Designing a minibinder for a Haliscomenobacter TonB family protein

The binder covers a surface of this Haliscomenobacter TonB family protein where strands, helices and loops present a mixture of nonpolar and charged side chains. It is a 64-residue minibinder with two helices. All structures and outcomes here are predicted by computation, and none has been checked in the laboratory.

Target sequence: MKPLSNLNFYKFSRLILFLIGFSVTMLHGQNRSESLPPMEMYQVTENGDTIYKIVETMPGFPNGQAGLFKFLAKNIQYPLAAREYGVEGMVVIRLIIDATGKVIEPTIVKSSSEKKDDTAQGFVIDSRKPYYDQIDKEALRVVKMMPDWTPGIVEGEAVSIAFNLPISFRLEGRGRRNNRH

Starting binder: DQIKRNILDFLAYRFGYYSEEYEKLSKAKEENPNKKIDKYLKELEKELKSMEKQMIELIEELNQ

Backbone model:
Amino acid sequence: MKPLSNLNFYKFSRLILFLIGFSVTMLHGQNRSESLPPMEMYQVTENGDTIYKIVETMPGFPNGQAGLFKFLAKNIQYPLAAREYGVEGMVVIRLIIDATGKVIEPTIVKSSSEKKDDTAQGFVIDSRKPYYDQIDKEALRVVKMMPDWTPGIVEGEAVSIAFNLPISFRLEGRGRRNNRH
Amino acid sequence: DQIKRNILDFLAYRFGYYSEEYEKLSKAKEENPNKKIDKYLKELEKELKSMEKQMIELIEELNQ
């Protein structure tokens, strides 16, 4: 019931209606000649590579979303110290799925130590930082062992696309999963 | 249930991310009309609706 779960569910449901019916925002969007939009469908890297943000056909993990979660469940090893100290969090990893479907350049764009957007500074001098670092490393390790995806498609051509992958580390409390011994 | 909660976290993050991208792309369309942008907006809308449906179903399952 607490702020995290209720707030997330309620906010997301309400946001869909606003995003779909957003004509009022269009009425006030007038800065087209003064600034380049940061919202292009792709970006070009320093090396001249085109990386899409949005494609006509999204990349797919083998056997889809179900396959992805089966892979994560099978391969994630909750760091023992983090589990013992009750440290939880969500890591967001940016992947590039290249035109052949390979996962390249996995990088952490949101650490498991980053708080949801509350008014606290979102950081305290937190002796648990090493445990968050362990969670982040484990998420990165598992992403690096992923099989090839199906690539993103634009105008019938396979393209490289950046994809943000959130990976949650949750505990059911002391002994939940371990009580099954 | 733990797997369902993890899937819900995944969907909630992705829904928020693509909702922001939808808004940014809609602004870009207003500033620089382009029929290609319409195609991407339709794909994003389809994905957002799919994610919403899945989240609602998972919430109902978790409340049983």

Each mutant is made from, and compared with, the best design so far, called the parent.

1. Binder Ile7, in the first helix, rests against target Phe69. What does I7L do? Predicted binding is about the same, and the parent stays. Leu7 keeps that contact and reaches target Gln65 as the binder shifts, suggesting that either nonpolar shape fits.

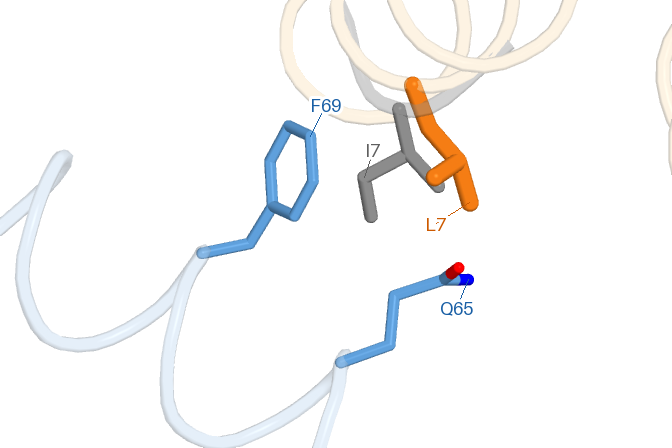
I7L beside target Gln65 and Phe69, with the old side chain gray, the new one orange and target residues blue. In every panel, a dashed line is a polar contact in that particular model; the description keeps to bonds found in a majority of the models.

2. What about I7E/A28Q, which puts a charge where Ile7 meets target Phe69 and replaces an alanine that grazes target Pro37? Expected binding hardly changes, so neither is kept. Glu7 still touches Phe69 and hydrogen-bonds to target Gln65, perhaps offsetting its lower hydrophobicity. Gln28 only brushes target Glu40.

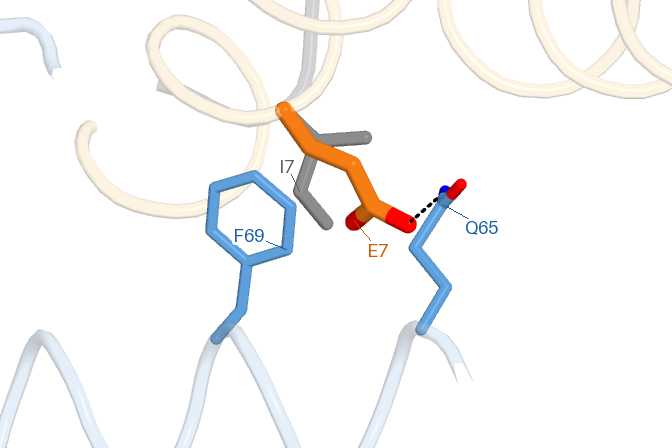
I7E with target Gln65 and Phe69.

3. Binder Gln2 lies against target loop residues Arg170 and Glu172. How does Q2I fare? The mutant is expected to be a stronger binder and becomes the parent. In a shifted pose, Ile2 adds target Leu171 to those contacts, and binder Ile37 meets target Pro38. A branched hydrocarbon probably suits the loop's nonpolar parts better than an amide.

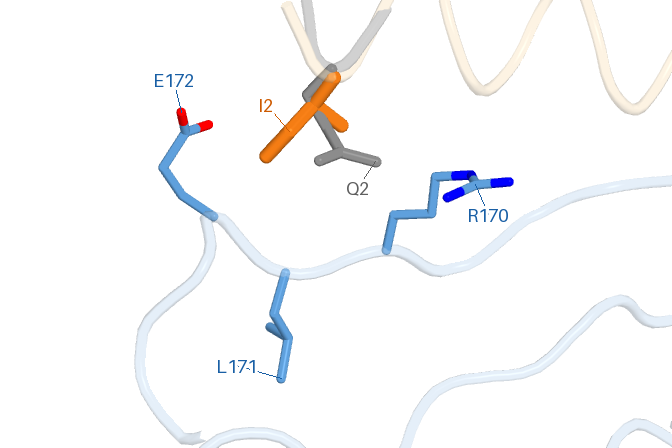
Q2I with target Arg170, Leu171 and Glu172, the old binder laid onto the new pose.

4. In the binder's second helix, Lys36 engages target Ser35 and Glu155, Tyr40 covers target Pro38, Met41 and Ile54 through Glu56, and Gln54 hydrogen-bonds to target Gln65. Binder Glu30 has no lasting contact. What follows from E30Y/K36Y/Y40F/Q54N? Predicted binding is far weaker, and the parent stands. No reliable pose emerges, so contacts cannot explain the drop, though losing the Lys36 salt bridge may contribute.

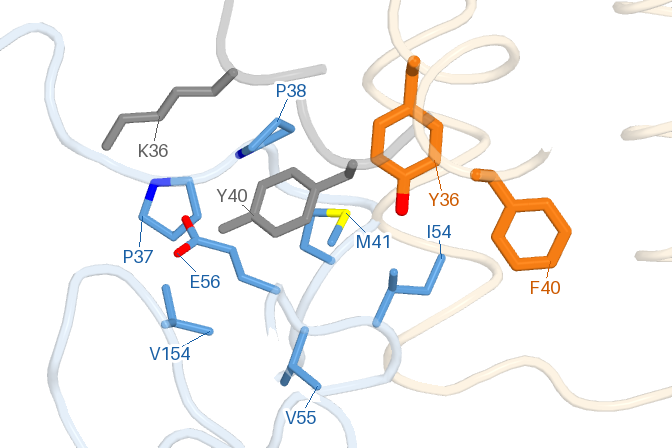
K36Y/Y40F laid onto the parent's pose, near target Pro38, Met41, Ile54 and Val154.

5. Binder Glu43 only skims target Glu56, while binder Gly16, Lys27 and Glu47 have no regular partners. What comes of G16K/K27E/E43F/E47Y? Stronger binding is predicted, and all four replacements carry forward. Phe43 lies on target Val55 and Glu56, and Tyr47 on target Ile54 and Met58; Lys16 and Glu27 stay unengaged. As the pose adjusts, binder Asn6 hydrogen-bonds to target Arg170 and binder Arg14 to the backbone of target Asn164, while binder Tyr13 loses its bond to Asn164. Swapping acids for rings beside a partly nonpolar, acidic loop plausibly helps, though no replacement is isolated.

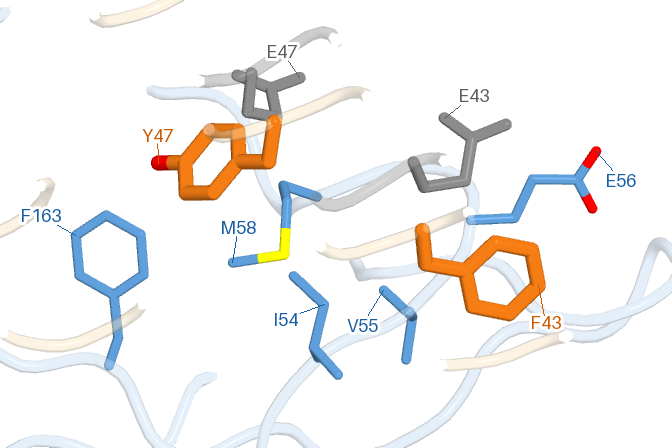
E43F/E47Y with target Ile54, Val55, Glu56 and Met58.

6. With binder Ile7 on target Phe69 and binder loop residue Asn34 making no steady contact, does I7V/N34H matter? Predicted binding holds about level, and the parent remains. Val7 retains Phe69, and His34 meets target Pro37 and Pro38, an addition that apparently brings little.

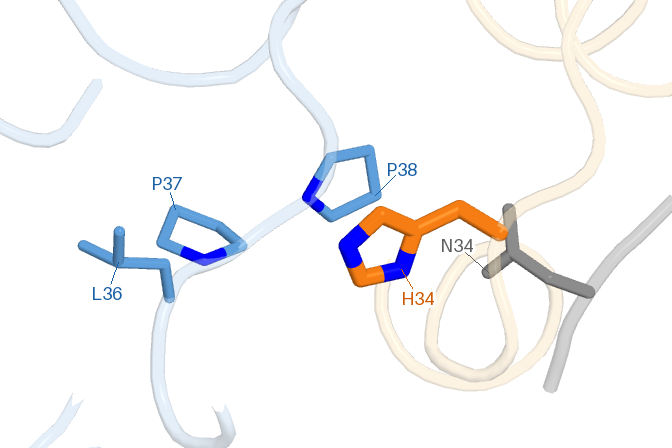
N34H with target Leu36, Pro37 and Pro38.

7. On the target's strands, binder Tyr13 covers Met90, Val92, Asn164 and Pro166, while binder Arg14 touches Phe163 and Pro166 and bonds to the Asn164 backbone. What happens with Y13L/R14K? This mutant is expected to be a much weaker binder and is dropped. Leu13 reaches only Met90 and Pro166, and Lys14 only Pro166. Thinner coverage of the strands is the likely cause.

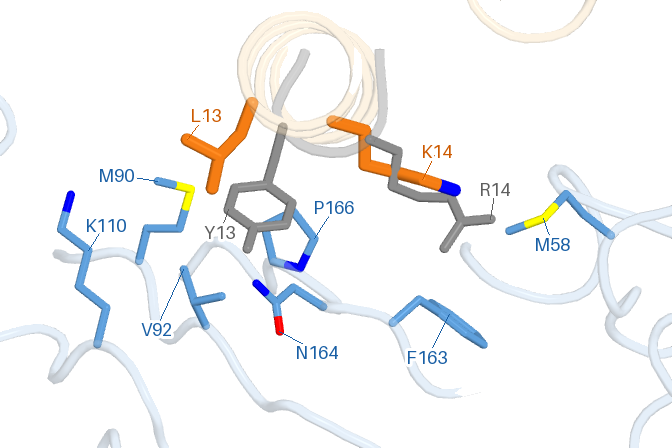
Y13L/R14K with target Met90, Val92, Phe163, Asn164 and Pro166.

8. And Y13L alone, removing the same ring from the target's strands while leaving binder Arg14? Predicted binding is weaker, so Tyr13 stays. Leu13 touches target Val92 and Pro166 but misses Met90 and Asn164, suggesting that this patch needs a broad ring. The milder loss implies that R14K added harm in the previous mutant.

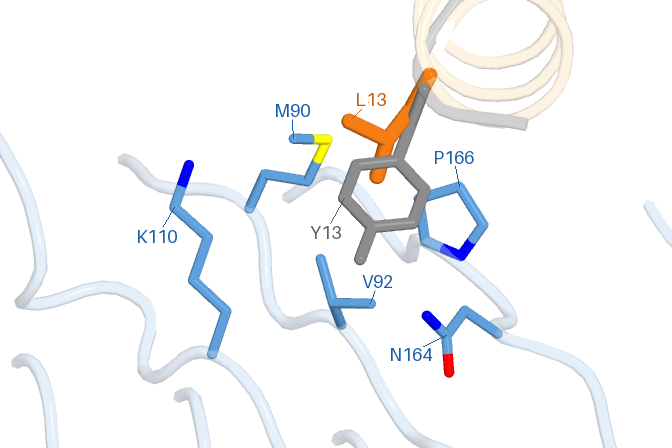
Y13L with target Met90, Val92, Asn164 and Pro166.

9. Binder Tyr40 now sits against target Met41, Tyr52 and Ile54. How does Y40L compare? The two designs are expected to bind similarly, and the parent is retained. Leu40 keeps Met41 and Ile54 and trades Tyr52 for target Val55 in a shifted pose, so this ring seems dispensable.

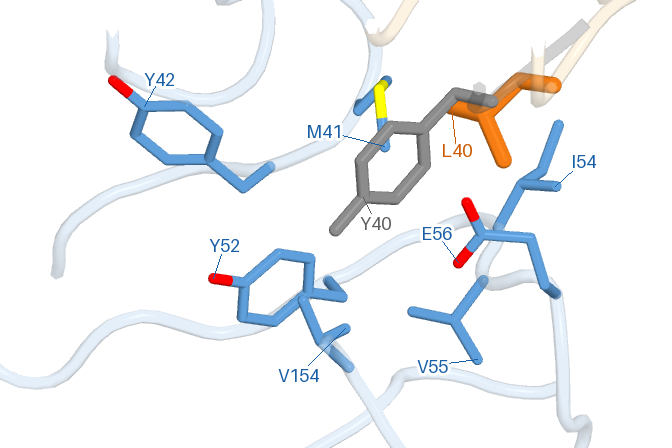
Y40L with target Met41, Tyr52, Ile54 and Val55.

10. Binder Arg5 leans on target Arg170, a like charge, and binder Ile59 has no steady contact. What does R5E/I59T bring? Predicted binding is essentially unchanged, and neither replacement is kept. Glu5 forms salt bridges with target Arg170 and Arg176, while Thr59 stays unengaged. The cost of shedding water may cancel the attraction.

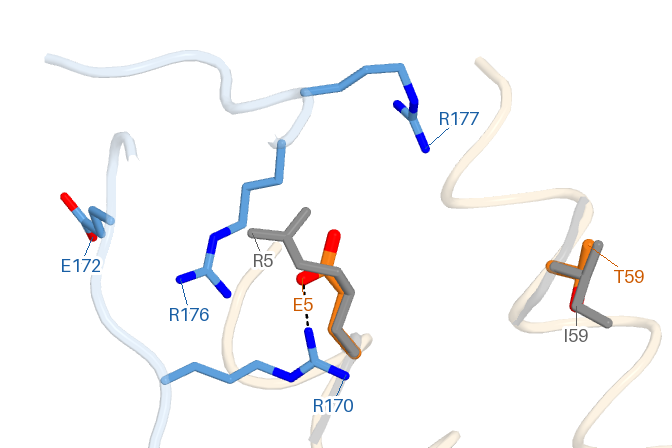
R5E/I59T with target Arg170, Glu172, Arg176 and Arg177.

11. Binder Phe10 nestles among target Leu68, Phe69, Leu165 and Pro166, near where binder Tyr13 covers the strands. Binder Asn6 contacts target Ser168 and Arg170, and binder Tyr47 target Ile54 and Met58. What results from N6L/F10I/Y13F/Y47W? Far weaker binding is predicted, leaving the parent in place. Leu6 loses the Arg170 hydrogen bond, Ile10 both leucines, Phe13 target Met90 and Trp47 Ile54; binder Arg14 also leaves the strands. Poorer nonpolar packing probably matters, but the blame cannot be divided.

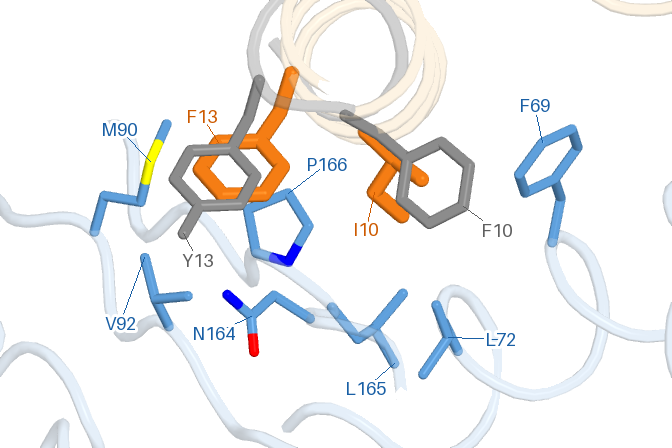
F10I/Y13F with target Phe69, Met90, Val92, Leu165 and Pro166.

12. Binder Asn6 and Arg14 hydrogen-bond to target Arg170 and Asn164 respectively, binder Leu44 touches target Ile54, and binder Lys24 has no regular partner. How does N6I/R14Q/K24N/L44I turn out? Expected binding is much the same, and the parent continues. Ile6 lies against target Phe69, Ser168 and Arg170, Gln14 preserves the backbone bond, Ile44 keeps Ile54, and Asn24 stays free. New packing at position 6 may balance the contacts given up.

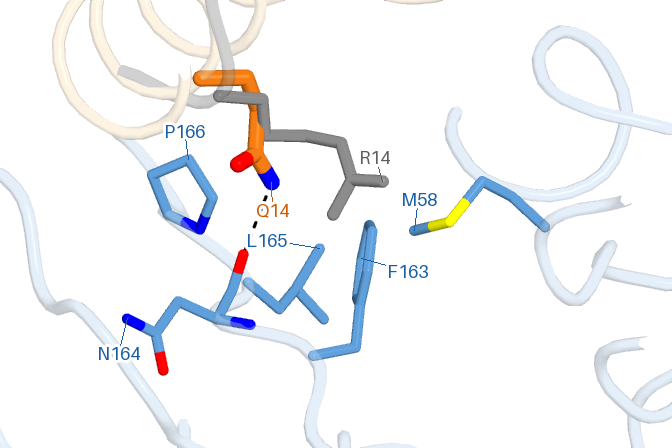
R14Q with target Phe163, Asn164 and Pro166.

13. What does I7A/Y18R do, given that Ile7 touches target Phe69 and Tyr18 target Ile54? The mutant is expected to be a weaker binder and is set aside. Ala7 still meets Phe69, while Arg18 leaves Ile54 for target Met58 and a hydrogen bond to the target Lys53 backbone. Binder Asn6 loses its bond to target Arg170. Reduced nonpolar burial at either replaced position could be responsible.

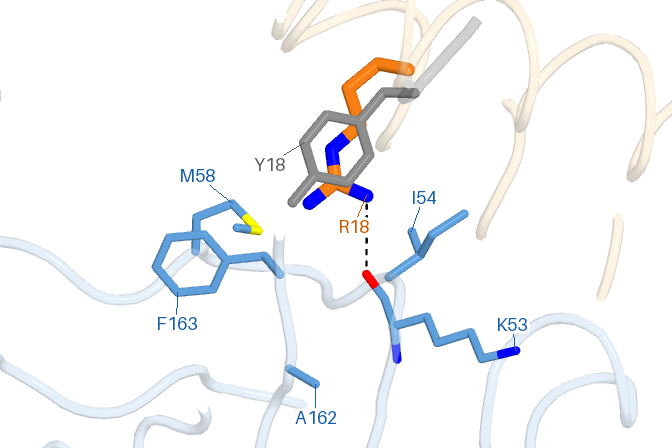
Y18R with target Lys53, Ile54 and Met58.

14. Binder Asp9 hydrogen-bonds to target Ser168 and forms a salt bridge with target Arg170, which binder Arg5 also touches. Binder Phe10 spans target Leu68, Phe69, Leu165 and Pro166, and binder Phe43 covers target Val55 and Glu56. What about R5F/D9I/F10T/F43L? Predicted binding is much weaker, so the parent stays. Ile9 forfeits both polar links and Thr10 misses both leucines, while Phe5 keeps Arg170 and Leu43 meets target Ile54 and Glu56. Positions 9 and 10 are the likeliest causes, though neither is changed alone.

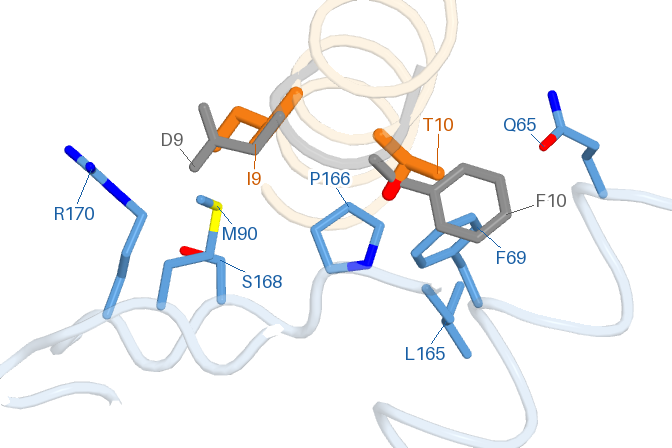
D9I/F10T with target Phe69, Leu165, Pro166, Ser168 and Arg170.

15. Binder Phe10 occupies that same nonpolar patch, and binder Arg14 contacts target Phe163, Pro166 and the Asn164 backbone. What is the effect of F10Y/R14L? Predicted binding is stronger, making this mutant the parent. Tyr10 keeps the old ring's partners and adds Phe163. Leu14 holds Phe163 and Pro166 without the hydrogen bond, and binder Phe43 gains target Val154. Together the replacements may form a more continuous nonpolar surface.

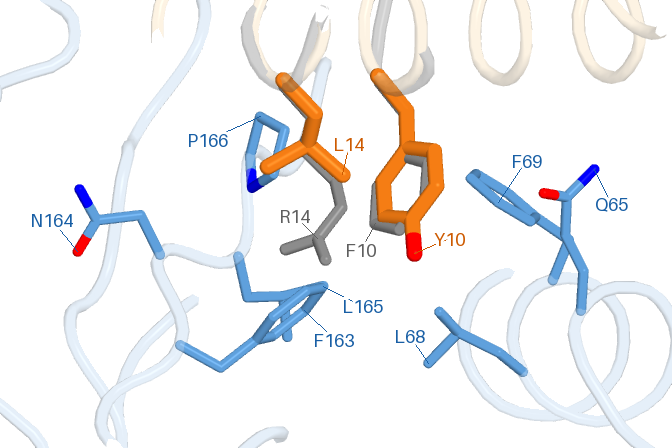
F10Y/R14L with target Leu68, Phe69, Phe163, Leu165 and Pro166.

16. Binder Tyr10 now bridges the target's helix and strands, while binder Tyr13 covers target Met90, Val92 and Pro166. How does Y10R/Y13K fare? It is expected to be a far weaker binder and is discarded. The complex has no dependable pose from which to read contacts, but charged side chains probably suit this nonpolar surface poorly.

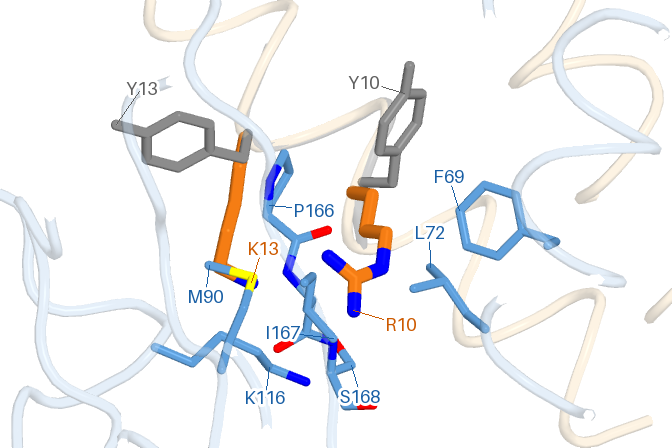
Y10R/Y13K laid onto the parent's pose, near target Phe69, Met90 and Pro166.

17. Binder Tyr40 touches target Pro37, Pro38, Met41, Tyr52 and Ile54 in this parent. What happens with Y40A? Predicted binding barely moves, and the parent is kept. Ala40 only grazes Met41 and Ile54, but the binder resettles, bringing its Tyr13 to target Asn164 and its Tyr18 to target Met58. These gains may compensate, or the ring may contribute less than its contacts suggest.

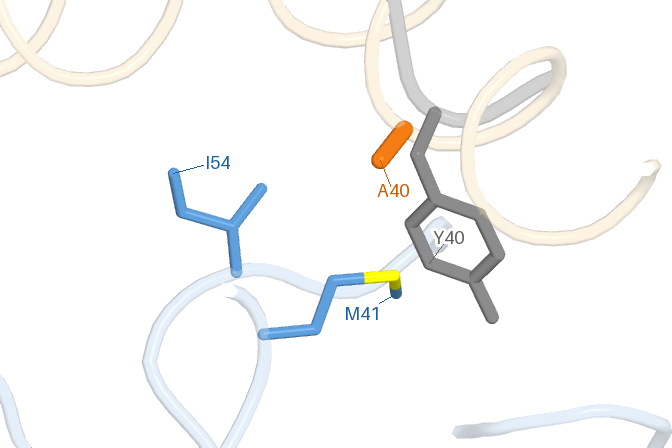
Y40A with target Met41 and Ile54, the old binder laid onto the new pose.

18. Binder Asp9 links to target Ser168 and Arg170, binder Tyr10 fills the patch around target Phe69, and binder Ile37 and Tyr47 touch target Pro38 and Met58 respectively. What comes of D9W/Y10S/I37F/Y47A? Much weaker binding is predicted, and the parent stands. The mutant cannot be placed with confidence, so blaming the lost rings and salt bridge is only an inference.

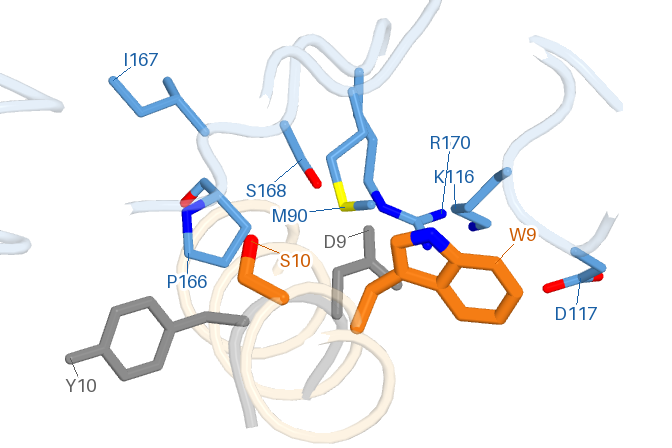
D9W/Y10S laid onto the parent's pose, near target Pro166, Ser168 and Arg170.

The best design is mutant 15, which carries Q2I/F10Y/R14L/G16K/K27E/E43F/E47Y and is expected to be a far stronger binder than the starting design.

Final binder: DIIKRNILDYLAYLFKYYSEEYEKLSEAKEENPNKKIDKYLKFLEKYLKSMEKQMIELIEELNQ

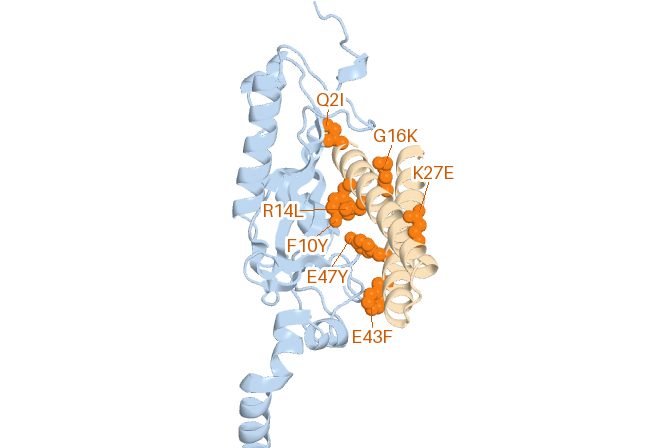
The final complex, with the target pale blue, the binder pale orange and side chains that differ from the start as orange spheres.

The predictions favor aromatic rings at binder positions 10 and 13, covering the target's nonpolar surface around Phe69, Met90, Val92 and Pro166, with binder Tyr10 and Leu14 as the preferred pair. They also favor isoleucine at position 2. On evidence from combined replacements only, they support keeping binder Asp9 opposite target Ser168 and Arg170, and placing rings at positions 43 and 47 along the target loop from Ile54 to Met58.

Binder positions 7 and 40 accept varied side chains, and extra salt bridges at position 5 bring no evident predicted gain. The main things to avoid are smaller or charged replacements for the rings at positions 10 and 13 and, less certainly, a nonpolar residue in place of Asp9.